Side-chain substitutions in a minibinder against a polyketide cyclase

The starting design is a helical minibinder of 89 residues, set against a largely hydrophobic surface of a polyketide cyclase from Actinomycetes.

Starting binder: SRRRRLELEVLNKLRSYSYADIVDFLRFLFKEVGGVDPDPEEFAEGWRFASANAGLSPAEAAAYVSFQMGLSAEKILDYIRRFEEYRRQ

Target: MAKVTRTMCAAAEQVYAILADGWTYSDWVVGTAHIRDVDASWPQPGSRLHHKVGPWPLSINDTSTVTALTPGRGLALRAGIWPLGEAAVRITLEPTSAGETRVTMFEDFQAGPLHWLKNKINDMVLHRRNVEALRRLAELAEHSRHTIRSRR

Folding the sequences together gives this model.
Amino acid sequence: MAKVTRTMCAAAEQVYAILADGWTYSDWVVGTAHIRDVDASWPQPGSRLHHKVGPWPLSINDTSTVTALTPGRGLALRAGIWPLGEAAVRITLEPTSAGETRVTMFEDFQAGPLHWLKNKINDMVLHRRNVEALRRLAELAEHSRHTIRSRR
Amino acid sequence: SRRRRLELEVLNKLRSYSYADIVDFLRFLFKEVGGVDPDPEEFAEGWRFASANAGLSPAEAAAYVSFQMGLSAEKILDYIRRFEEYRRQ
């Protein structure tokens, strides 16, 4: 299991608004080339994100499914990370002060075409992916204006 | 598009490599990015099997894994250039 934590200069509601918008996932999730469609019920449990994975021209269609939701505080996904396989992902949002949130991403790798890689290699790949994903998410959340608009 | 062109360049560069060079490049990349250096013989045997199991050539699988580490095509091309310089010595 990989665990990555990053403190973001954004309120939990700002971070959650990004997680709750399935169309943003091509902007912060590593390996997602294009969002083809998002179920209208996203991010309710059972809702799906339809995307392309991988570099052109090798990209394939895949889906990610919400498995659990804690409104305003996180969600869990079953995500395709082909060719590595499928992963169970959990994201939690812990407010630490006004305008600041500790975001933790847990990922547990499932079997897949390349799962033979030694645990150390798999853990390194997942760790690097999640560090970069949280960096991108922080950039989106820290430049969000959603909270400012909602207070008017 | 520029992104598609660079992604294709990564793929074509790796496709030009021998199997031994793909293995050496991946070991170089894993060491440089993540400080992990797998056993050469065990990795070489396993990579051929794993890429075939994914329905990919060894070069195609190497491109995929490189992108799945969160590296841009530009960054991967930089690692390729550095690997090629390293090998000339």
């Amino acid at each position: 299991m990989a665990k990555v934590t990053r403190t973001m200069c954004a309120a939990a509601e700002q971070v959650y608004a990004i997680l709750a918008d399935g169309w943003t996932y091509s902007d912060w999730v590593v390996g997602t080339a294009h969002i083809r469609d998002v179920d209208a019920s996203w991010p309710q449990p059972g809702s799906r994100l339809h995307h392309k994975v991988g570099p052109w021209p090798l990209s394939i269609n895949d889906t990610s499914t919400v498995t659990a939701l804690t409104p305003g505080r996180g969600l869990a996904l079953r995500a395709g990370i082909w060719p590595l396989g499928e992963a169970a992902v959990r994201i939690t949002l812990e407010p630490t002060s006004a305008g600041e949130t500790r975001v933790t991403m847990f990922e547990d790798f499932q079997a897949g075409p390349l799962h033979w890689l030694k645990n150390k290699i798999n853990d390194m790949v997942l760790h690097r992916r999640n560090v970069e994903a949280l960096r991108r998410l922080a950039e989106l959340a820290e430049h969000s204006r959603h909270t400012i608009r909602s207070r008017r | 598009s520029r992104r598609r062109r660079l992604e294709l360049e990564v793929l074509n560069k790796l496709r030009s490599y021998s199997y031994a060079d793909i293995v050496d490049f991946l070991r170089f990349l894993f060491k440089e990015v993540g400080g992990v250096d797998p056993d050469p013989e065990e990795f070489a045997e396993g990579w051929r099997f794993a890429s075939a199991n994914a329905g990919l050539s060894p070069a195609e699988a190497a491109a995929y894994v490189s992108f799945q580490m969160g590296l841009s095509a530009e960054k991967i091309l930089d690692y390729i250039r550095r690997f090629e310089e390293y090998r000339r010595q």

Binder helix 1 lies along the target loop from P55 to L58. Helix 2 and the loop after it meet target I121, M124 and R128, while helix 3 covers target L114, W116, L117 and K118. Helix 4 spans the site, reaching target P55, L58, P83, V125 and R129. All structures and binding outcomes here are computed, not measured. Each trial alters the current lead, the best design so far, and every substitution is in the binder.

Trial 1. On binder helix 3, F49 has no steady target contact and N53 only grazes target P113. What does F49→K + N53→A do? Prediction: binding is much stronger, and the pair enters the current lead. K49 now lies against target W116 and A53 against target P113. Lysine's methylene chain may suit the flat indole, and a methyl group may fit proline better than a polar amide does, but neither substitution can be credited alone.

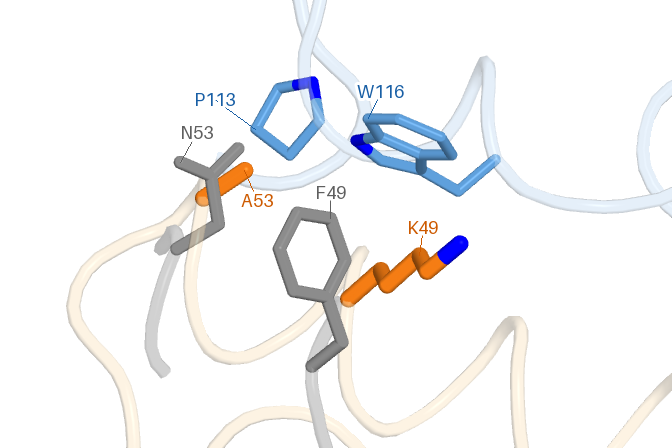
F49→K + N53→A beside target P113 and W116, with old side chains gray, new ones orange and target residues blue. These views use one predicted model apiece and draw its polar contacts as dashes; some don't hold up in repeat predictions, and the text doesn't count them.

Trial 2. Binder R27, on helix 2, makes no lasting contact with the target. Does reversing its charge with R27→D matter? Prediction: binding is essentially unchanged, so the current lead stays. D27 does not engage the target either, which probably explains the indifference.

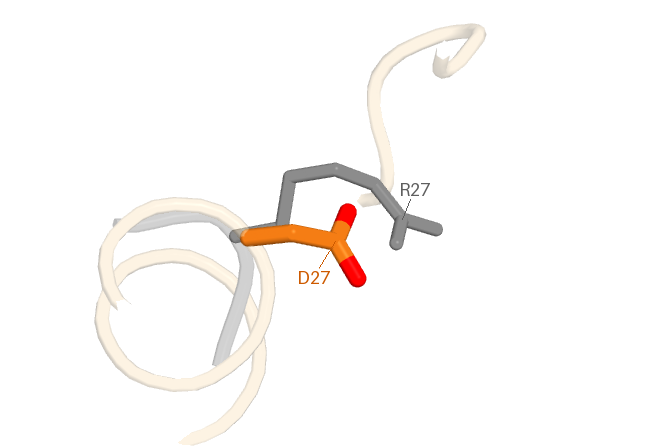
R27→D, with no target residue near enough to be drawn.

Trial 3. Binder A61, on helix 4, has no steady partner on the target. What comes of the larger side chain in A61→L? Prediction: the substitution is computed to be favorable and is carried forward. L61 just reaches target L84, and binder M69 gains target R128, although binder Q68 loses its hydrogen bond to the backbone of target W82. Leucine may fill spare hydrophobic space, but so light a contact is an incomplete explanation.

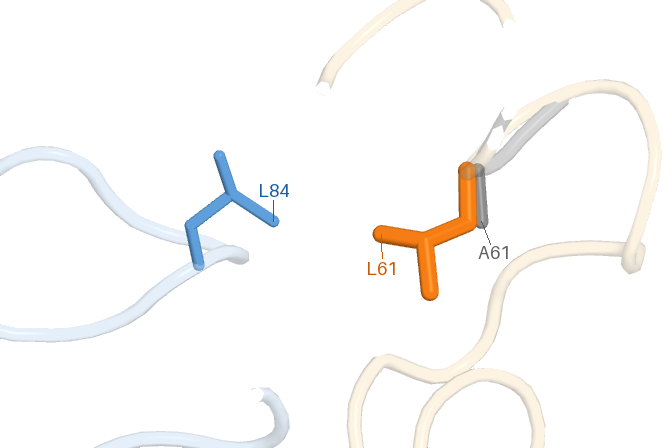
A61→L beside target L84.

Trial 4. Binder G46, on helix 3, brushes target W116 and L117. How does G46→I fare? Prediction: binding is much weaker, and glycine stays. I46 presses against target W116, L117 and K118, while binder F43 loses target L117 and binder L8 loses target P57. A branched side chain here probably props the helix away from the target, gaining local contact at the expense of the wider fit.

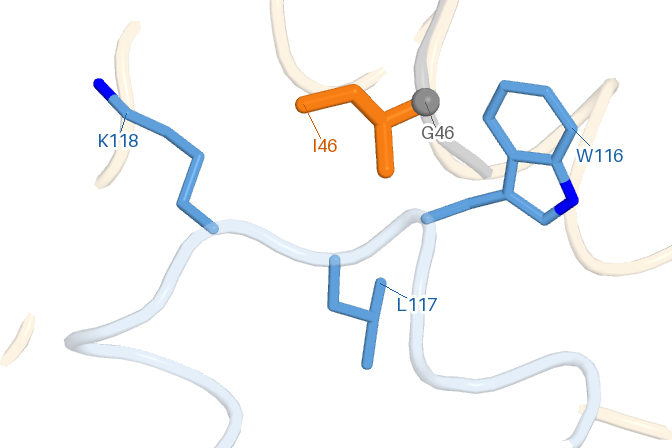
G46→I with target W116, L117 and K118.

Trial 5. On binder helix 3, A44 makes no steady target contact and A54 rests on target P113. What follows from A44→D + A54→G? Prediction: the pair is computed to be highly unfavorable and is dropped. G54 only skims target W82 and P113, and binder A53 loses its hold on that proline. Removing the methyl group may loosen this patch. Both new residues also favor a helix less than alanine does, so either could contribute.

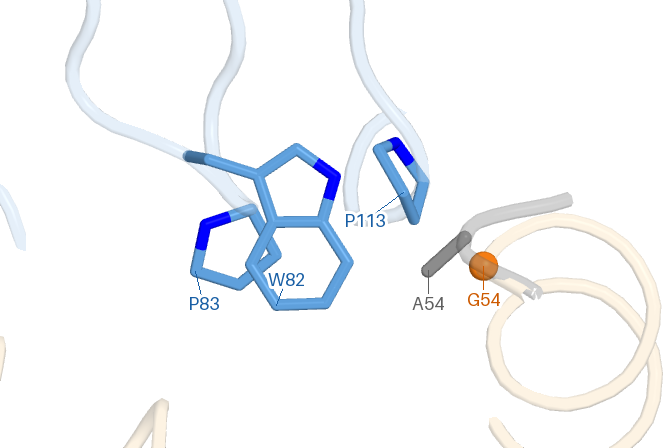
A54→G with target W82, P83 and P113.

Trial 6. Binder F43, on helix 3, sits against target L117 and I121, while binder G70, in the loop after helix 4, lightly touches target V30, E132 and R136. What is the effect of F43→Y + G70→Y? Prediction: binding is far weaker, and neither is kept. Y43 retains the same partners, and Y70 meets target V30 and hydrogen-bonds to target E132. The added contacts do not explain the loss. A hydroxyl among hydrophobic residues may be costly, or the loop may need glycine's flexibility.

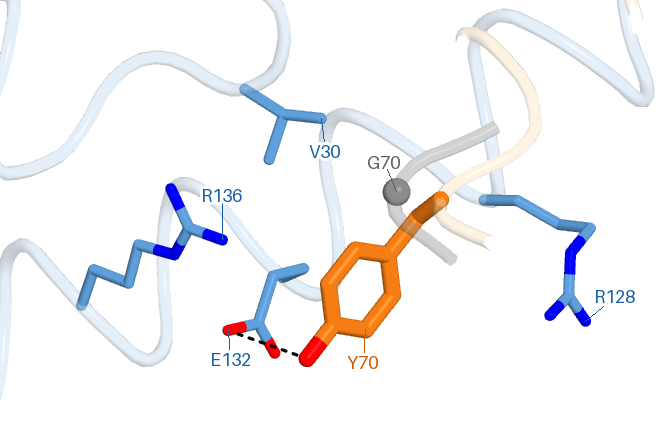
G70→Y with target V30, R128, E132 and R136.

Trial 7. Binder F43 contacts target L117 and I121, and binder V65, on helix 4, grazes target L84, L114 and V125. What if both grow, through F43→W + V65→M? Prediction: the current lead stands, as the variant's computed binding is much weaker. W43 keeps both partners and M65 settles against target L84 and L114, but binder K49 loses target W116 and binder L56 loses target P83. Extra bulk at either site may shift the binder off its other contacts.

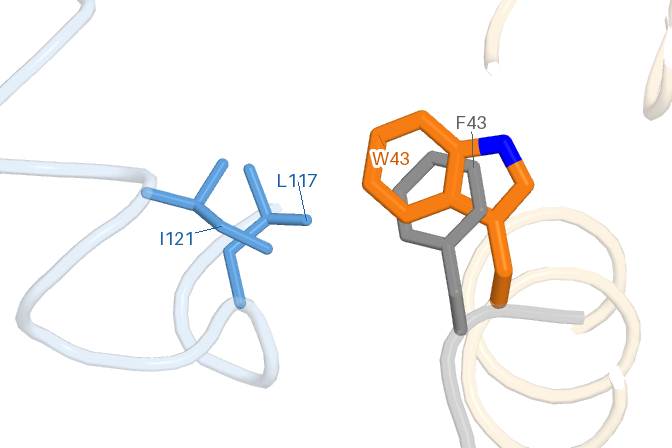
F43→W with target L117 and I121.

Trial 8. Binder E7, on helix 1, lies against target P55 and hydrogen-bonds to the backbone of target W56, while binder A53 rests on target P113. Where does E7→K + A53→L leave the design? Prediction: binding is much weaker, and the pair is set aside. K7 merely brushes target W56, binder L11 loses target L58, and L53 stays on target P113. Lysine's side chain cannot accept a hydrogen bond as glutamate's can, which is a plausible cause, though leucine's bulk may also count.

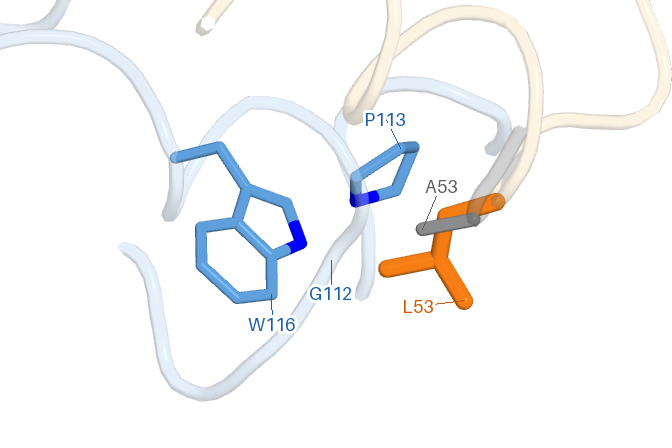
A53→L with target G112, P113 and W116.

Trial 9. In the current lead, binder A50 on helix 3 makes glancing contact with target P113, W116 and L117. What does A50→V bring? Prediction: it is computed to be highly unfavorable, so alanine remains. V50 contacts all three more fully, along with target L114, while binder M69 loses target R128. As at position 46, there seems to be little room for branching, and valine is also a poorer helix former.

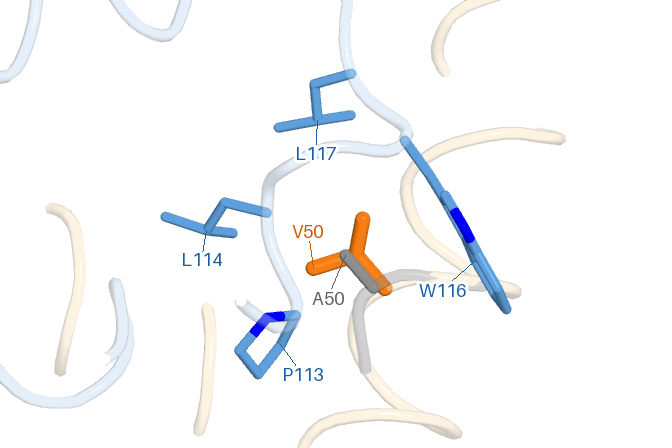
A50→V with target P113, L114, W116 and L117.

Trial 10. Binder Y64, on helix 4, nestles among target V53, G54, P55, L58, P83 and L84, and hydrogen-bonds to the backbone of that valine. What happens when Y64→F removes its hydroxyl? Prediction: binding is weaker, and the current lead is retained. F64 keeps most of the packing and trades target L84 for W82, but the hydrogen bond is gone. A polar group on the ring probably suits the backbone of this target loop.

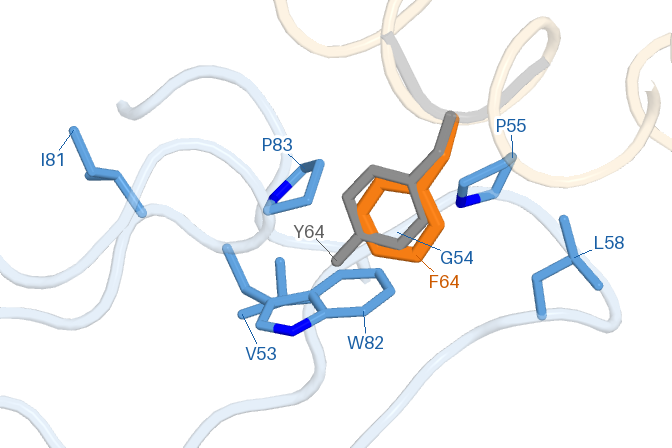
Y64→F with target V53, G54, P55, L58, W82 and P83.

Trial 11. Binder P38, in the loop before helix 3, touches target I121, and binder Y64 bridges the target loops bearing P55 and P83. How does P38→V + Y64→H compare? Prediction: binding is stronger, and both join the current lead. V38 keeps target I121, and the backbone of binder D37 gains a hydrogen bond to target K120. H64 contacts target P55, L58 and P83 without tyrosine's hydrogen bond, while binder V65 gains target L84. That bond is therefore dispensable in this combination. The gain could come from a freer loop, a smaller polar ring, or both.

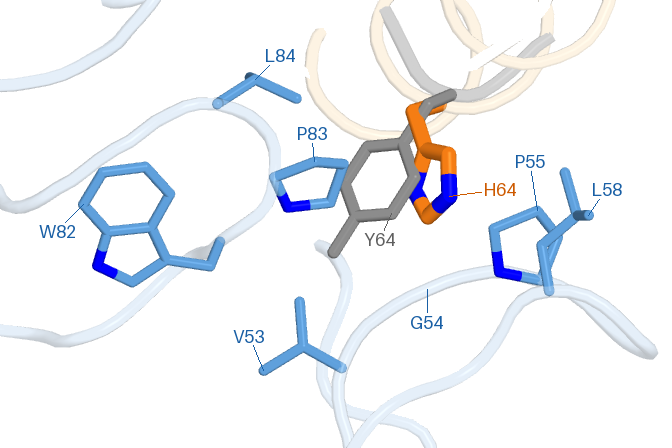
Y64→H with target V53, P55, L58, P83 and L84.

Trial 12. Binder K49 lies on target W116, and binder H64 on target P55, L58 and P83. What results from K49→Y + H64→S? Prediction: the pair is computed to be unfavorable and is not adopted. Y49 still meets target W116, but S64 keeps only target P83. Serine is probably too short to bridge the two loops, although an effect of the tyrosine cannot be excluded.

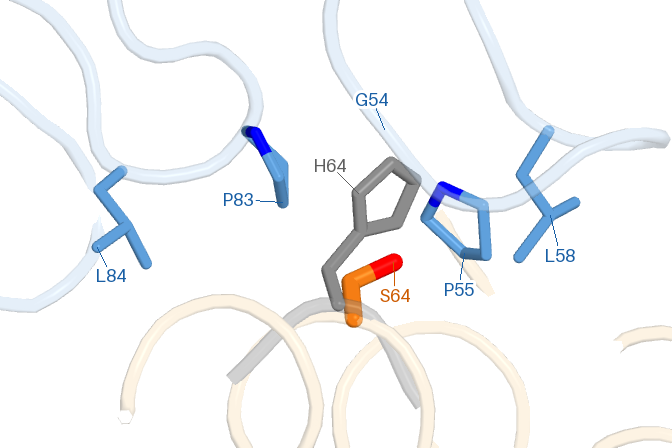
H64→S with target G54, P55, L58, P83 and L84.

Trial 13. Binder L11, on helix 1, touches target P57 and L58, and binder M69, on helix 4, touches target M124, V125 and R128. Does L11→V + M69→L shift the balance? Prediction: binding is about the same, and the current lead stays. Both new residues keep their predecessors' partners, suggesting that these sites accept more than one hydrophobic shape.

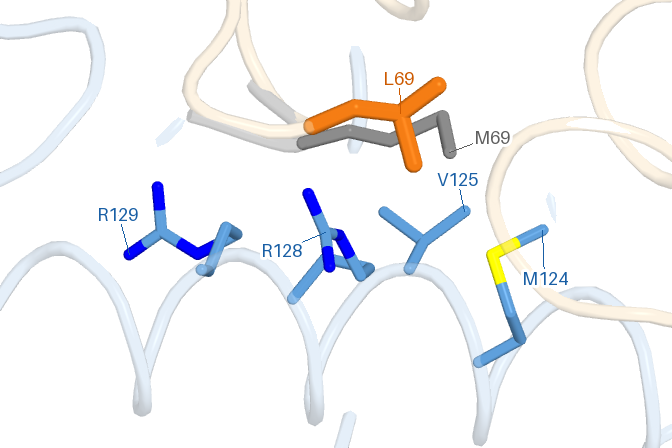
M69→L with target M124, V125, R128 and R129.

Trial 14. Binder F30, on helix 2, lies across target I121 and M124. What does F30→V do there? Prediction: weaker binding is expected, so phenylalanine is kept. The valine reaches target M124 but not I121. Those residues sit about a turn apart on a target helix, and covering both likely takes a larger side chain.

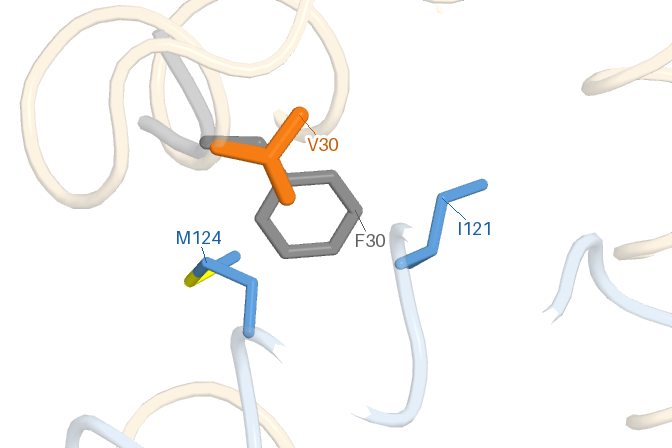
F30→V with target I121 and M124.

Trial 15. Binder K49 rests against target W116. What if K49→M removes the charge while keeping a long chain? Prediction: there is no appreciable change in binding, and lysine stays. M49 lies on the same tryptophan, which suggests that this contact depends more on a flexible nonpolar stretch than on a positive charge.

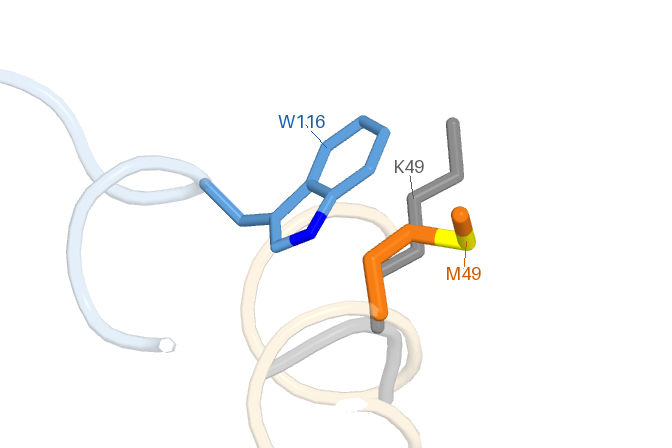
K49→M beside target W116.

Trial 16. Binder L11 contacts target P57 and L58. How does an aromatic ring fare, in L11→F? Prediction: binding is comparable, and leucine is retained. F11 meets the same target residues, and binder H64 gains a hydrogen bond to the backbone of target L58 with no evident benefit. Together with trial 13, this points to a site tolerant of size.

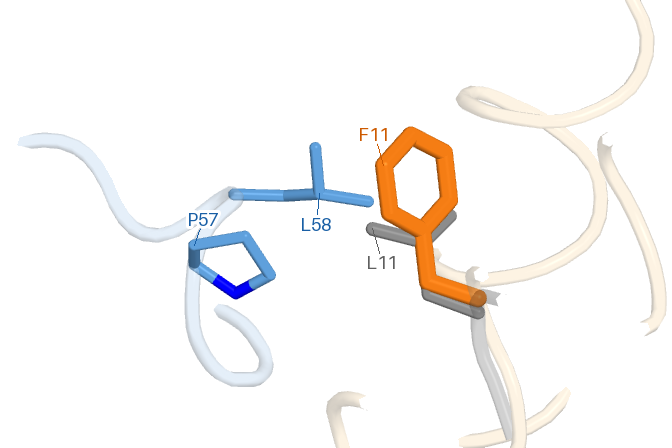
L11→F with target P57 and L58.

The best design overall comes from trial 11 and carries P38→V + F49→K + N53→A + A61→L + Y64→H. Its predicted binding is much stronger than that of the starting design, and its interface is modelled with confidence.

Final binder: SRRRRLELEVLNKLRSYSYADIVDFLRFLFKEVGGVDVDPEEFAEGWRKASAAAGLSPAELAAHVSFQMGLSAEKILDYIRRFEEYRRQ

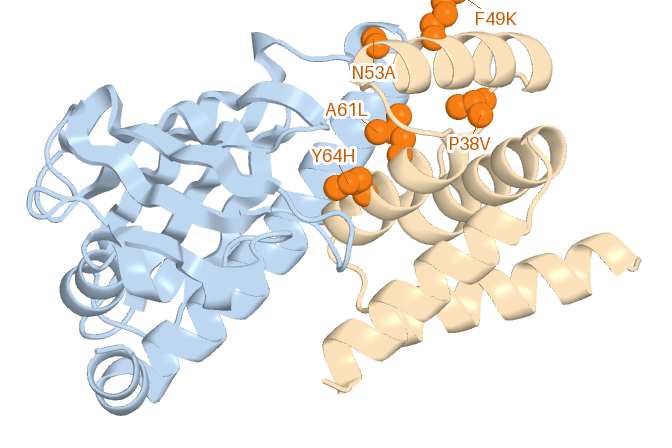
The whole final complex, with the target pale blue, the binder pale orange and side chains that differ from the start as orange spheres.

What does this target want from a binder? Along target P113 to L117, the predictions favor a helix with small side chains: binder G46 and A50 and, on the evidence of paired substitutions, A53 and A54. Beside them, lysine or methionine at binder position 49 can lie on target W116. The target surface formed by L117, I121 and M124 suits larger hydrophobic groups, supplied by binder F30 and F43 with support from V38 and M69.

At the target loops bearing P55 and P83, the predictions favor leucine at binder position 61 and a ring with a polar group at 64, with histidine doing best in the company of V38. Glutamate at binder position 7 probably helps through its hydrogen bond to the target backbone, while position 11 accepts hydrophobic residues of several sizes.

The predictions argue against branched side chains at binder positions 46 and 50, valine at 30 and phenylalanine at 64. Less certainly, because these came in pairs, they also discourage enlarging F43, V65 or G70, shrinking A54 or H64, and reversing the charge of E7. Added local contact is no guarantee of stronger predicted binding, especially when it displaces contacts elsewhere.